Antibody Fv variants against an Acinetobacter DUF2283 protein

An arginine on a strand of the target, a DUF2283 domain-containing protein from Acinetobacter, met both chains of the starting antibody Fv: VH hydrogen-bonded to it through backbone, and VL lay against it. All structures and binding outcomes described here came from computation, and none was measured.

Target sequence: MNIIYRNDTDKVIRVFIEPSTDEFFLNKNDEIKIVCNSLESISEISHTYNNESIIIWLPRSTKGTVFINDVHVESLTESRYW

Starting Fv: VH: QVQLQESGPGLVKPSQTLSLTCSFSGFSMDDTFAAVGWIRQPSGKGLEWLAHIYRYDITSYNPSLKSRLTISKDTSKNQVSLKITSVTAADTAVYFCAHTDRLRPEKLYWGQGTLVTVSS VL: DIQMTQSTSSLSASVGDRVTITCRASQSLSYGLNWYQQKPGKAVKLLIYYVSNLQSGVPSRFSGSGSGTDYTLTISSLQQEDFATYFCQQVYTPPFTFGQGTKLEIK

This is the structural model for those sequences.
Amino acid sequence: MNIIYRNDTDKVIRVFIEPSTDEFFLNKNDEIKIVCNSLESISEISHTYNNESIIIWLPRSTKGTVFINDVHVESLTESRYW
Amino acid sequence: QVQLQESGPGLVKPSQTLSLTCSFSGFSMDDTFAAVGWIRQPSGKGLEWLAHIYRYDITSYNPSLKSRLTISKDTSKNQVSLKITSVTAADTAVYFCAHTDRLRPEKLYWGQGTLVTVSS
Amino acid sequence: DIQMTQSTSSLSASVGDRVTITCRASQSLSYGLNWYQQKPGKAVKLLIYYVSNLQSGVPSRFSGSGSGTDYTLTISSLQQEDFATYFCQQVYTPPFTFGQGTKLEIK
């Protein structure tokens, strides 16, 4: 499953992935993609939106690979079992 | 109201282990976005970030010191501890603990600091 | 590691002066930069978080700006209580490194 968010605002948006405690900064027009192959339904994911942040709540034991603008970035979501 | 207080030995001999405790109130390490970190400042010099600890015992260390550092927490006592092994005179500094809320960066609080001297 | 450079270690100024303190990062921070004030015997005080956001209780004469690798802290009209050491810190990626500090002294 691919989870994709794009910042269309004029502000920098922070993206948190929990419970791994990852944090990413998205400038205007940046796109984050999270690839979680163990997820079967979007209903397994919870989201919290704030004025300047998005919190993505993954189920326990969910690994994911993170990309910003199609470039792989290192993450605790990838490297550690939650 | 958030408050942090560092405590430490004051004086440590070279090659020994330095143990520091941060006692705090006004937040809990069970709070999802709570973080506590350690920063040090040698006399007349700049600030050096050492480590952070988060709710799920996730730790992050300064790579230049990682082999000598251990950060841990006791959530029920509202305490975070730092150990630095094999100390030398270069570890003489004022040591600060600080709290931040990862979601609300304006909620950032420093302790007053505690001086640790490494001397024979 | 991201290196933070405050090229001026000490700066002399008079009350009423406009003062600018600079901070340069070895790579782009995407606004992950804070400014702190430190006075002898006092707790370190957060002035500005994420480049330009003024902390509650900090006077409006303080402001921050910058992007990419170049950031500034400005004090528009220096007051007696503003004589202190000022640090930048990148909070973008660990290790969360500090600049060396700029000591602001009475001229």

Residues were numbered sequentially along each chain, not by an antibody scheme. The arginine, target Arg14, was hydrogen-bonded to VH Arg102 and Leu103 in CDR-H3. VH Thr32, Phe33 and Leu103 covered a hydrophobic patch formed by target Phe16, Ile55 and Trp57, while CDR-H2 reached target Pro19, Thr21 and Trp82. VL contacted target Val12, Arg14, Phe25 and Asn27. Each step was compared with the parent sequence, meaning the best design up to that point.

Step 1 made VL Tyr31Ala in CDR-L1, where the tyrosine had rested on target Val12. The mutation was expected to enhance affinity and was carried forward. Alanine still reached Val12, and VL Ser30 gained contact with target Phe25, although VH Ile58 lost target Thr21 and VH Pro105 lost target Arg14. Removing the ring may have let CDR-L1 settle more comfortably against the target.

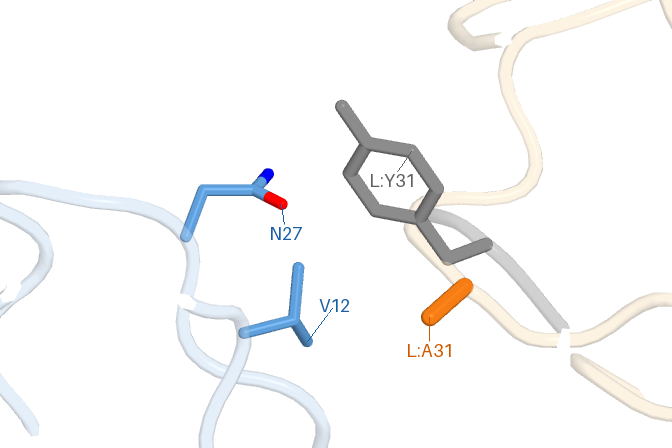
VL Tyr31Ala near target Val12 and Asn27, with the old side chain gray, the new one orange and target residues blue. Here and below, any dashes link polar atoms that lie close in one sampled model; the discussion ignores those that don't recur across predictions.

Step 2 tested VH Tyr56Asn in CDR-H2, replacing a ring that touched target Pro19 and Trp82. It was predicted to be tolerated, with no clear gain, and the parent sequence stayed. Asparagine hydrogen-bonded to the Pro19 backbone and kept the Trp82 contact, while VH Arg102 lost target Thr21. The new bond may have offset the lost packing.

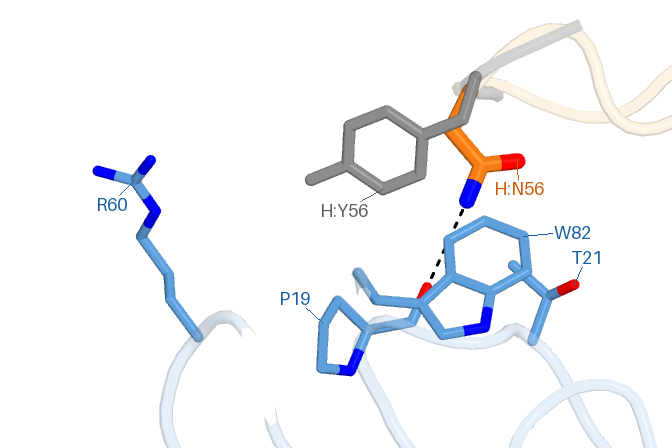
VH Tyr56Asn with target Pro19, Thr21, Arg60 and Trp82.

Step 3 combined VH Tyr56Arg + VL Tyr50Glu. The VH tyrosine had contacted target Pro19 and Trp82; the VL tyrosine, in CDR-L2, had lain against target Arg14 and hydrogen-bonded to it. The pair was predicted to be severely damaging and was dropped. The complex could not be placed reliably, so there were no new contacts to read, and this step alone could not assign blame.

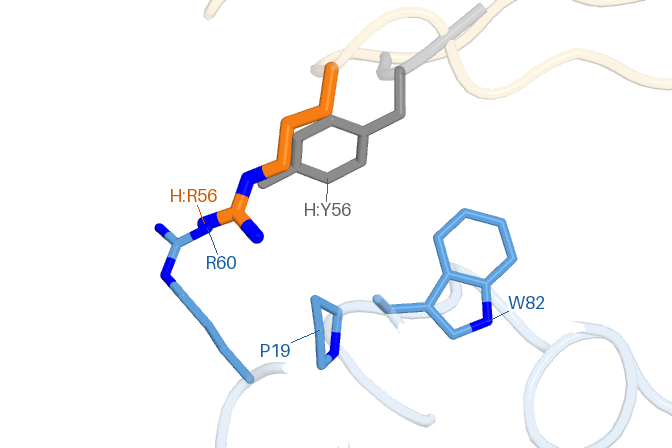
VH Tyr56Arg with target Pro19, Arg60 and Trp82.

In step 4, VH Thr32Asn altered a CDR-H1 residue lying against target Trp57. Affinity was expected to stay about the same, and threonine was retained. Asparagine also met Trp57, and VH Ile58 regained target Thr21. Either small polar side chain seemed adequate beside the indole ring.

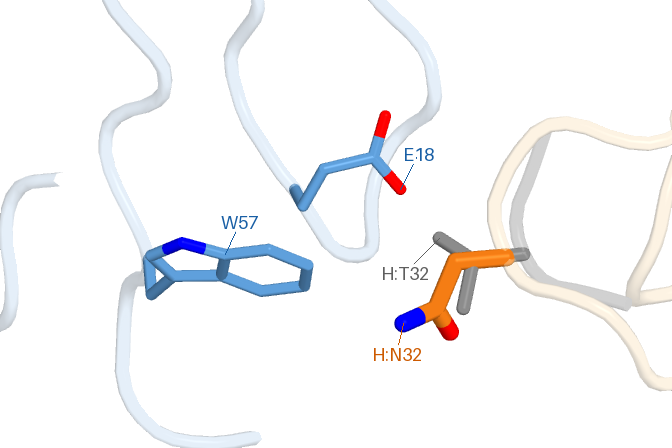
VH Thr32Asn beside target Glu18 and Trp57.

Step 5 took VL Tyr50Glu alone, removing the ring and hydroxyl that engaged target Arg14. It was expected to reduce affinity sharply and was discarded. Again no dependable binding geometry emerged, so this mutation was enough to account for step 3, leaving the effect of VH Tyr56Arg unknown. Glutamate might look like a natural partner for arginine, but it gave up aromatic surface and may have been repelled by nearby target Glu23.

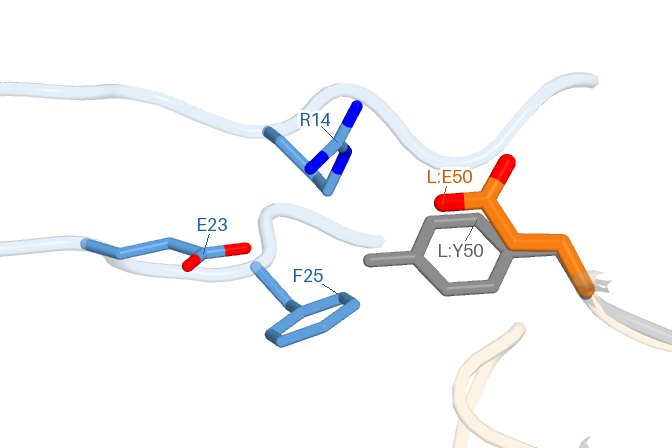
VL Tyr50Glu laid onto the parent's pose, with target Arg14, Glu23 and Phe25.

Step 6 introduced VH Ile58Val in CDR-H2, where isoleucine touched the target loop residues Arg80 and Trp82. The change was predicted to be advantageous and entered the parent sequence. Valine, one carbon smaller, kept Trp82 and no longer reached Arg80. It may have fitted more easily against the loop, but the contacts did not explain the gain.

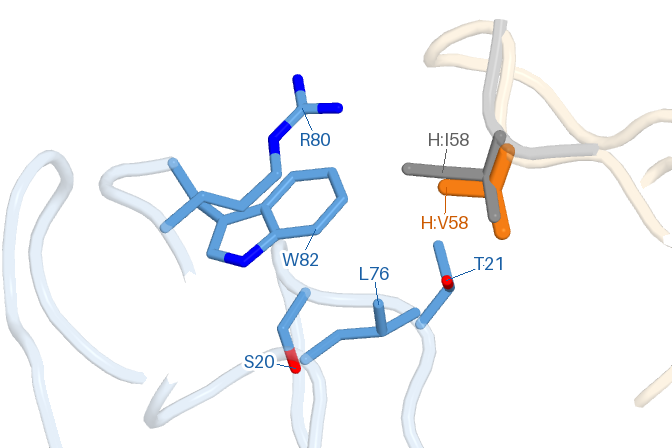
VH Ile58Val among target Ser20, Thr21, Leu76, Arg80 and Trp82.

Step 7 was VL Ser30Tyr in CDR-L1. Serine had touched target Phe25 and hydrogen-bonded to target Asn27. Tyrosine was expected to reduce affinity and was not kept. It leaned on Asn27 without the hydrogen bond or the Phe25 contact, suggesting that a hydroxyl on a long, rigid side chain could not stand in for one close to the backbone.

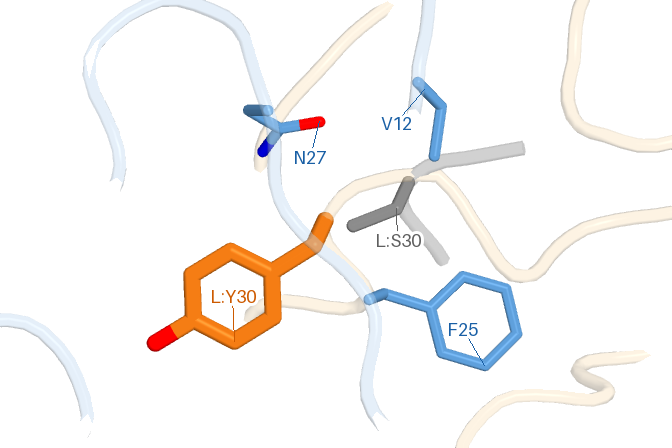
VL Ser30Tyr with target Val12, Phe25 and Asn27.

Step 8 paired VH Phe33Lys + VH Tyr56Trp. The CDR-H1 phenylalanine had sat among target Phe16, Glu18, Ile55 and Trp57, and the tyrosine against target Pro19. Predicted to be highly damaging, the pair was set aside. No trustworthy model of the bound state resulted. Placing a charged lysine in a largely hydrophobic patch was a plausible cause, though the bulkier tryptophan could also have contributed.

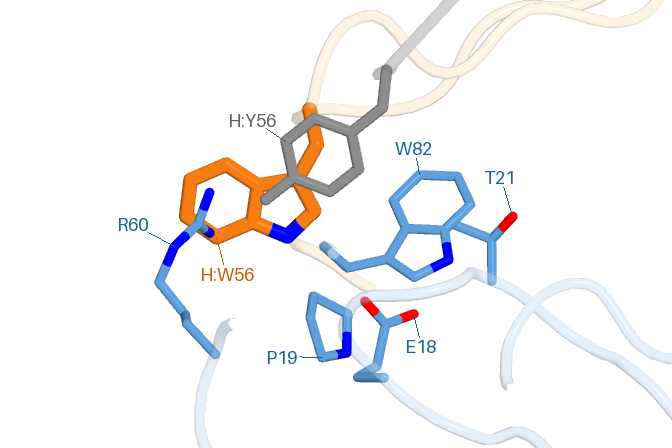
VH Tyr56Trp with target Glu18, Pro19, Thr21, Arg60 and Trp82.

Step 9 made VH Arg102Gln in CDR-H3. The arginine had formed a salt bridge with target Glu18, touched target Thr21 and made a backbone hydrogen bond to target Arg14. The mutation was expected to reduce affinity greatly, so arginine stayed. Glutamine preserved only the backbone bond. Being shorter and neutral, it could not form the charge pair with Glu18, which probably accounted for much of the loss.

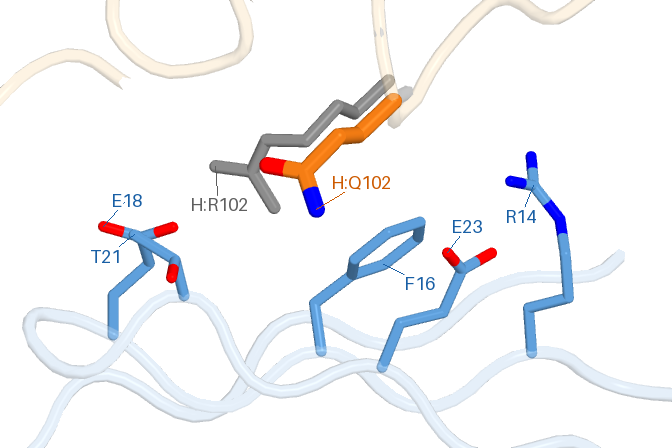
VH Arg102Gln with target Arg14, Phe16, Glu18, Thr21 and Glu23.

In step 10, VH Thr32His + VL Tyr92Val changed the residue beside target Trp57 and a CDR-L3 ring resting on target Phe25. The combination was predicted to be damaging and was not adopted. Histidine kept Trp57 and added target Glu18, valine still touched Phe25, and VH Arg102 gained a hydrogen bond to the target Thr21 backbone. Losing the aromatic pairing may have outweighed these additions, but the two mutations were not separated.

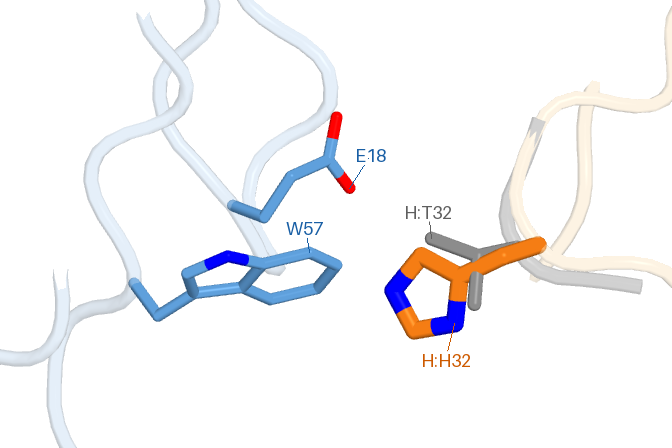
VH Thr32His beside target Glu18 and Trp57.

Step 11 tested VL Ser30Gly + VL Tyr92Gly. Both original residues had contacted target Phe25, and the serine also bonded to target Asn27. A large reduction in affinity was expected, and the parent sequence stood. VL Gly30 only grazed Asn27, and VL Gly92 hardly reached Phe25. Stripping both side chains probably left this part of the site poorly covered, and the glycines may also have loosened their loops.

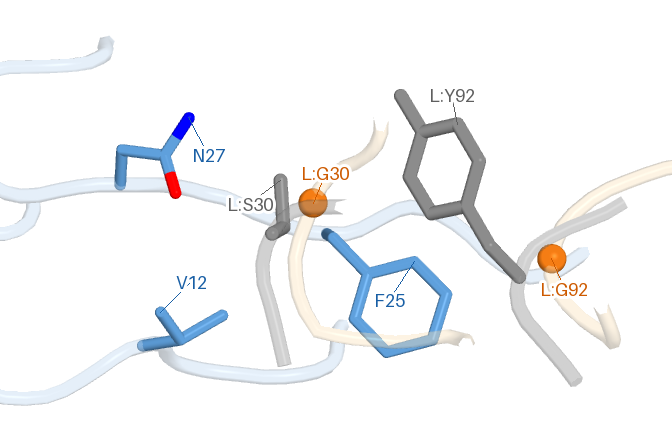
VL Ser30Gly + VL Tyr92Gly with target Val12, Phe25 and Asn27.

Step 12, VL Ser30Phe, again replaced the serine that met target Phe25 and Asn27. It was predicted to be damaging and was left out. The ring lay against target Val12 and Asn27, but the hydrogen bond and Phe25 contact were gone. As with tyrosine, extra bulk apparently did not repay the loss of serine's interactions.

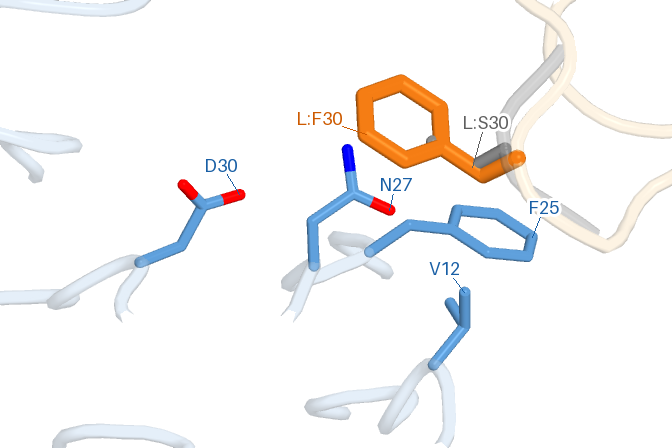
VL Ser30Phe with target Val12, Phe25, Asn27 and Asp30.

Step 13 joined VH Ser60Leu + VL Tyr50His. The CDR-H2 serine had made no consistent target contact, while the tyrosine hydrogen-bonded to target Arg14 and, in this parent sequence, lay against both Arg14 and target Phe25. Together the mutations were expected to enhance affinity, and both were carried forward. Histidine kept both packing contacts without the hydrogen bond, VL Ala31 gained Phe25, and leucine likewise had no regular target partner. A smaller ring may have let VL fit better around Phe25, although an indirect effect of the leucine could not be excluded.

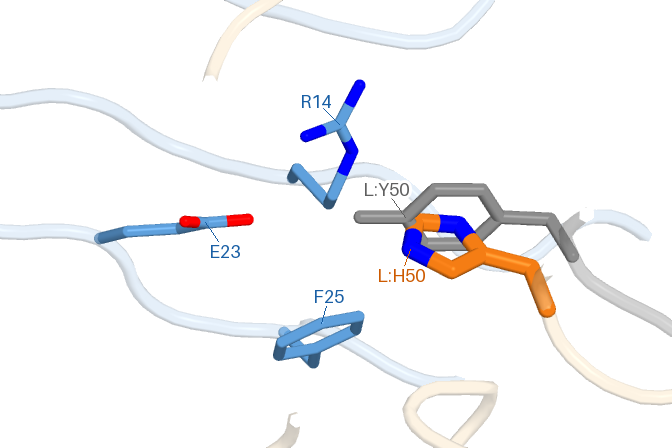
VL Tyr50His with target Arg14, Glu23 and Phe25.

Step 14 made VL Tyr92Leu, exchanging the CDR-L3 ring that rested on target Phe25. This was expected to reduce affinity, and tyrosine was retained. Leucine still contacted Phe25, so hydrophobic contact alone seemed insufficient. A preference for a broad aromatic face would also fit the results for the pairs containing valine or glycine here.

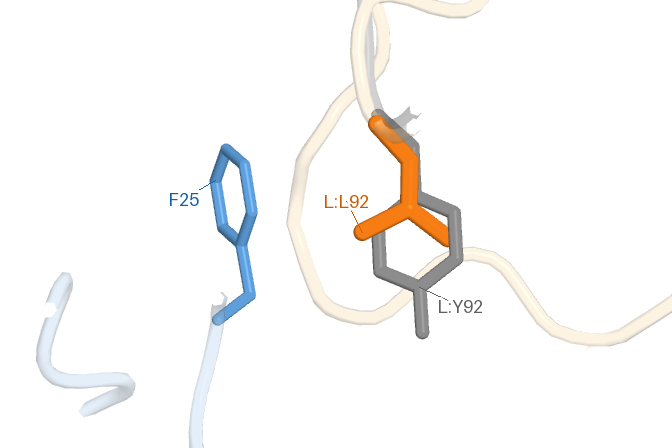
VL Tyr92Leu against target Phe25.

Step 15 applied VL His50Gly to the residue touching target Arg14 and Phe25. The mutation was predicted to be damaging, and histidine stayed. Glycine held no lasting contact with the target, and VL Ala31 lost Phe25 as well. The ring therefore appeared both to supply packing and to support the neighbouring loop's fit.

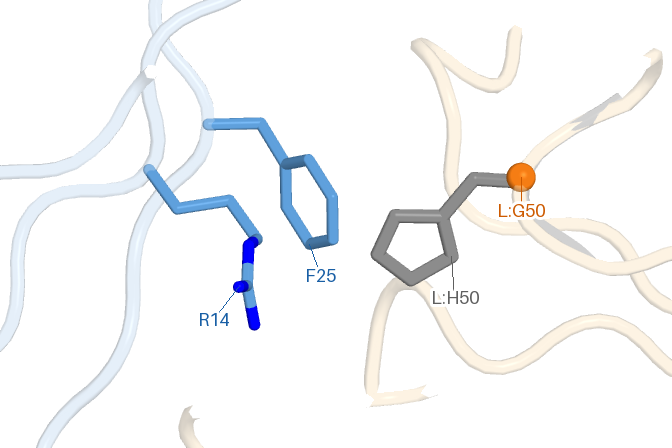
VL His50Gly with target Arg14 and Phe25.

The best design overall came from step 13 and carried VH Ile58Val + VH Ser60Leu + VL Tyr31Ala + VL Tyr50His. Together these were expected to enhance affinity greatly over the start, with moderate confidence in the modelled interface.

Final Fv: VH: QVQLQESGPGLVKPSQTLSLTCSFSGFSMDDTFAAVGWIRQPSGKGLEWLAHIYRYDVTLYNPSLKSRLTISKDTSKNQVSLKITSVTAADTAVYFCAHTDRLRPEKLYWGQGTLVTVSS VL: DIQMTQSTSSLSASVGDRVTITCRASQSLSAGLNWYQQKPGKAVKLLIYHVSNLQSGVPSRFSGSGSGTDYTLTISSLQQEDFATYFCQQVYTPPFTFGQGTKLEIK

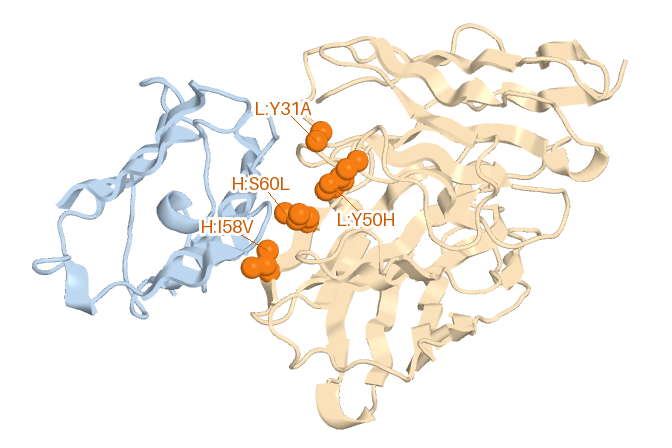
The final complex, with the target pale blue, the Fv pale orange and side chains that differ from the start as orange spheres.

For this target, the predictions favored a long, positive side chain at VH 102, where arginine paired with target Glu18. The best design also kept the CDR-H3 backbone bonds to target Arg14 and hydrophobic cover of target Phe16 and Ile55 by VH Phe33 and Leu103, although the first was changed only in a pair and the second never. Around target Arg14 and Phe25, the predictions favored rings, with histidine or tyrosine at VL 50 and tyrosine at VL 92. Smaller residues suited the flanks: serine at VL 30 to bond with target Asn27, alanine at VL 31 and valine at VH 58. Asparagine was tolerated at VH 32 and VH 56.

The predictions argued against glutamate or glycine at VL 50, glutamine at VH 102, bulky aromatics at VL 30 and loss of the ring at VL 92. With less certainty, they also argued against lysine at VH 33, facing the target's hydrophobic patch.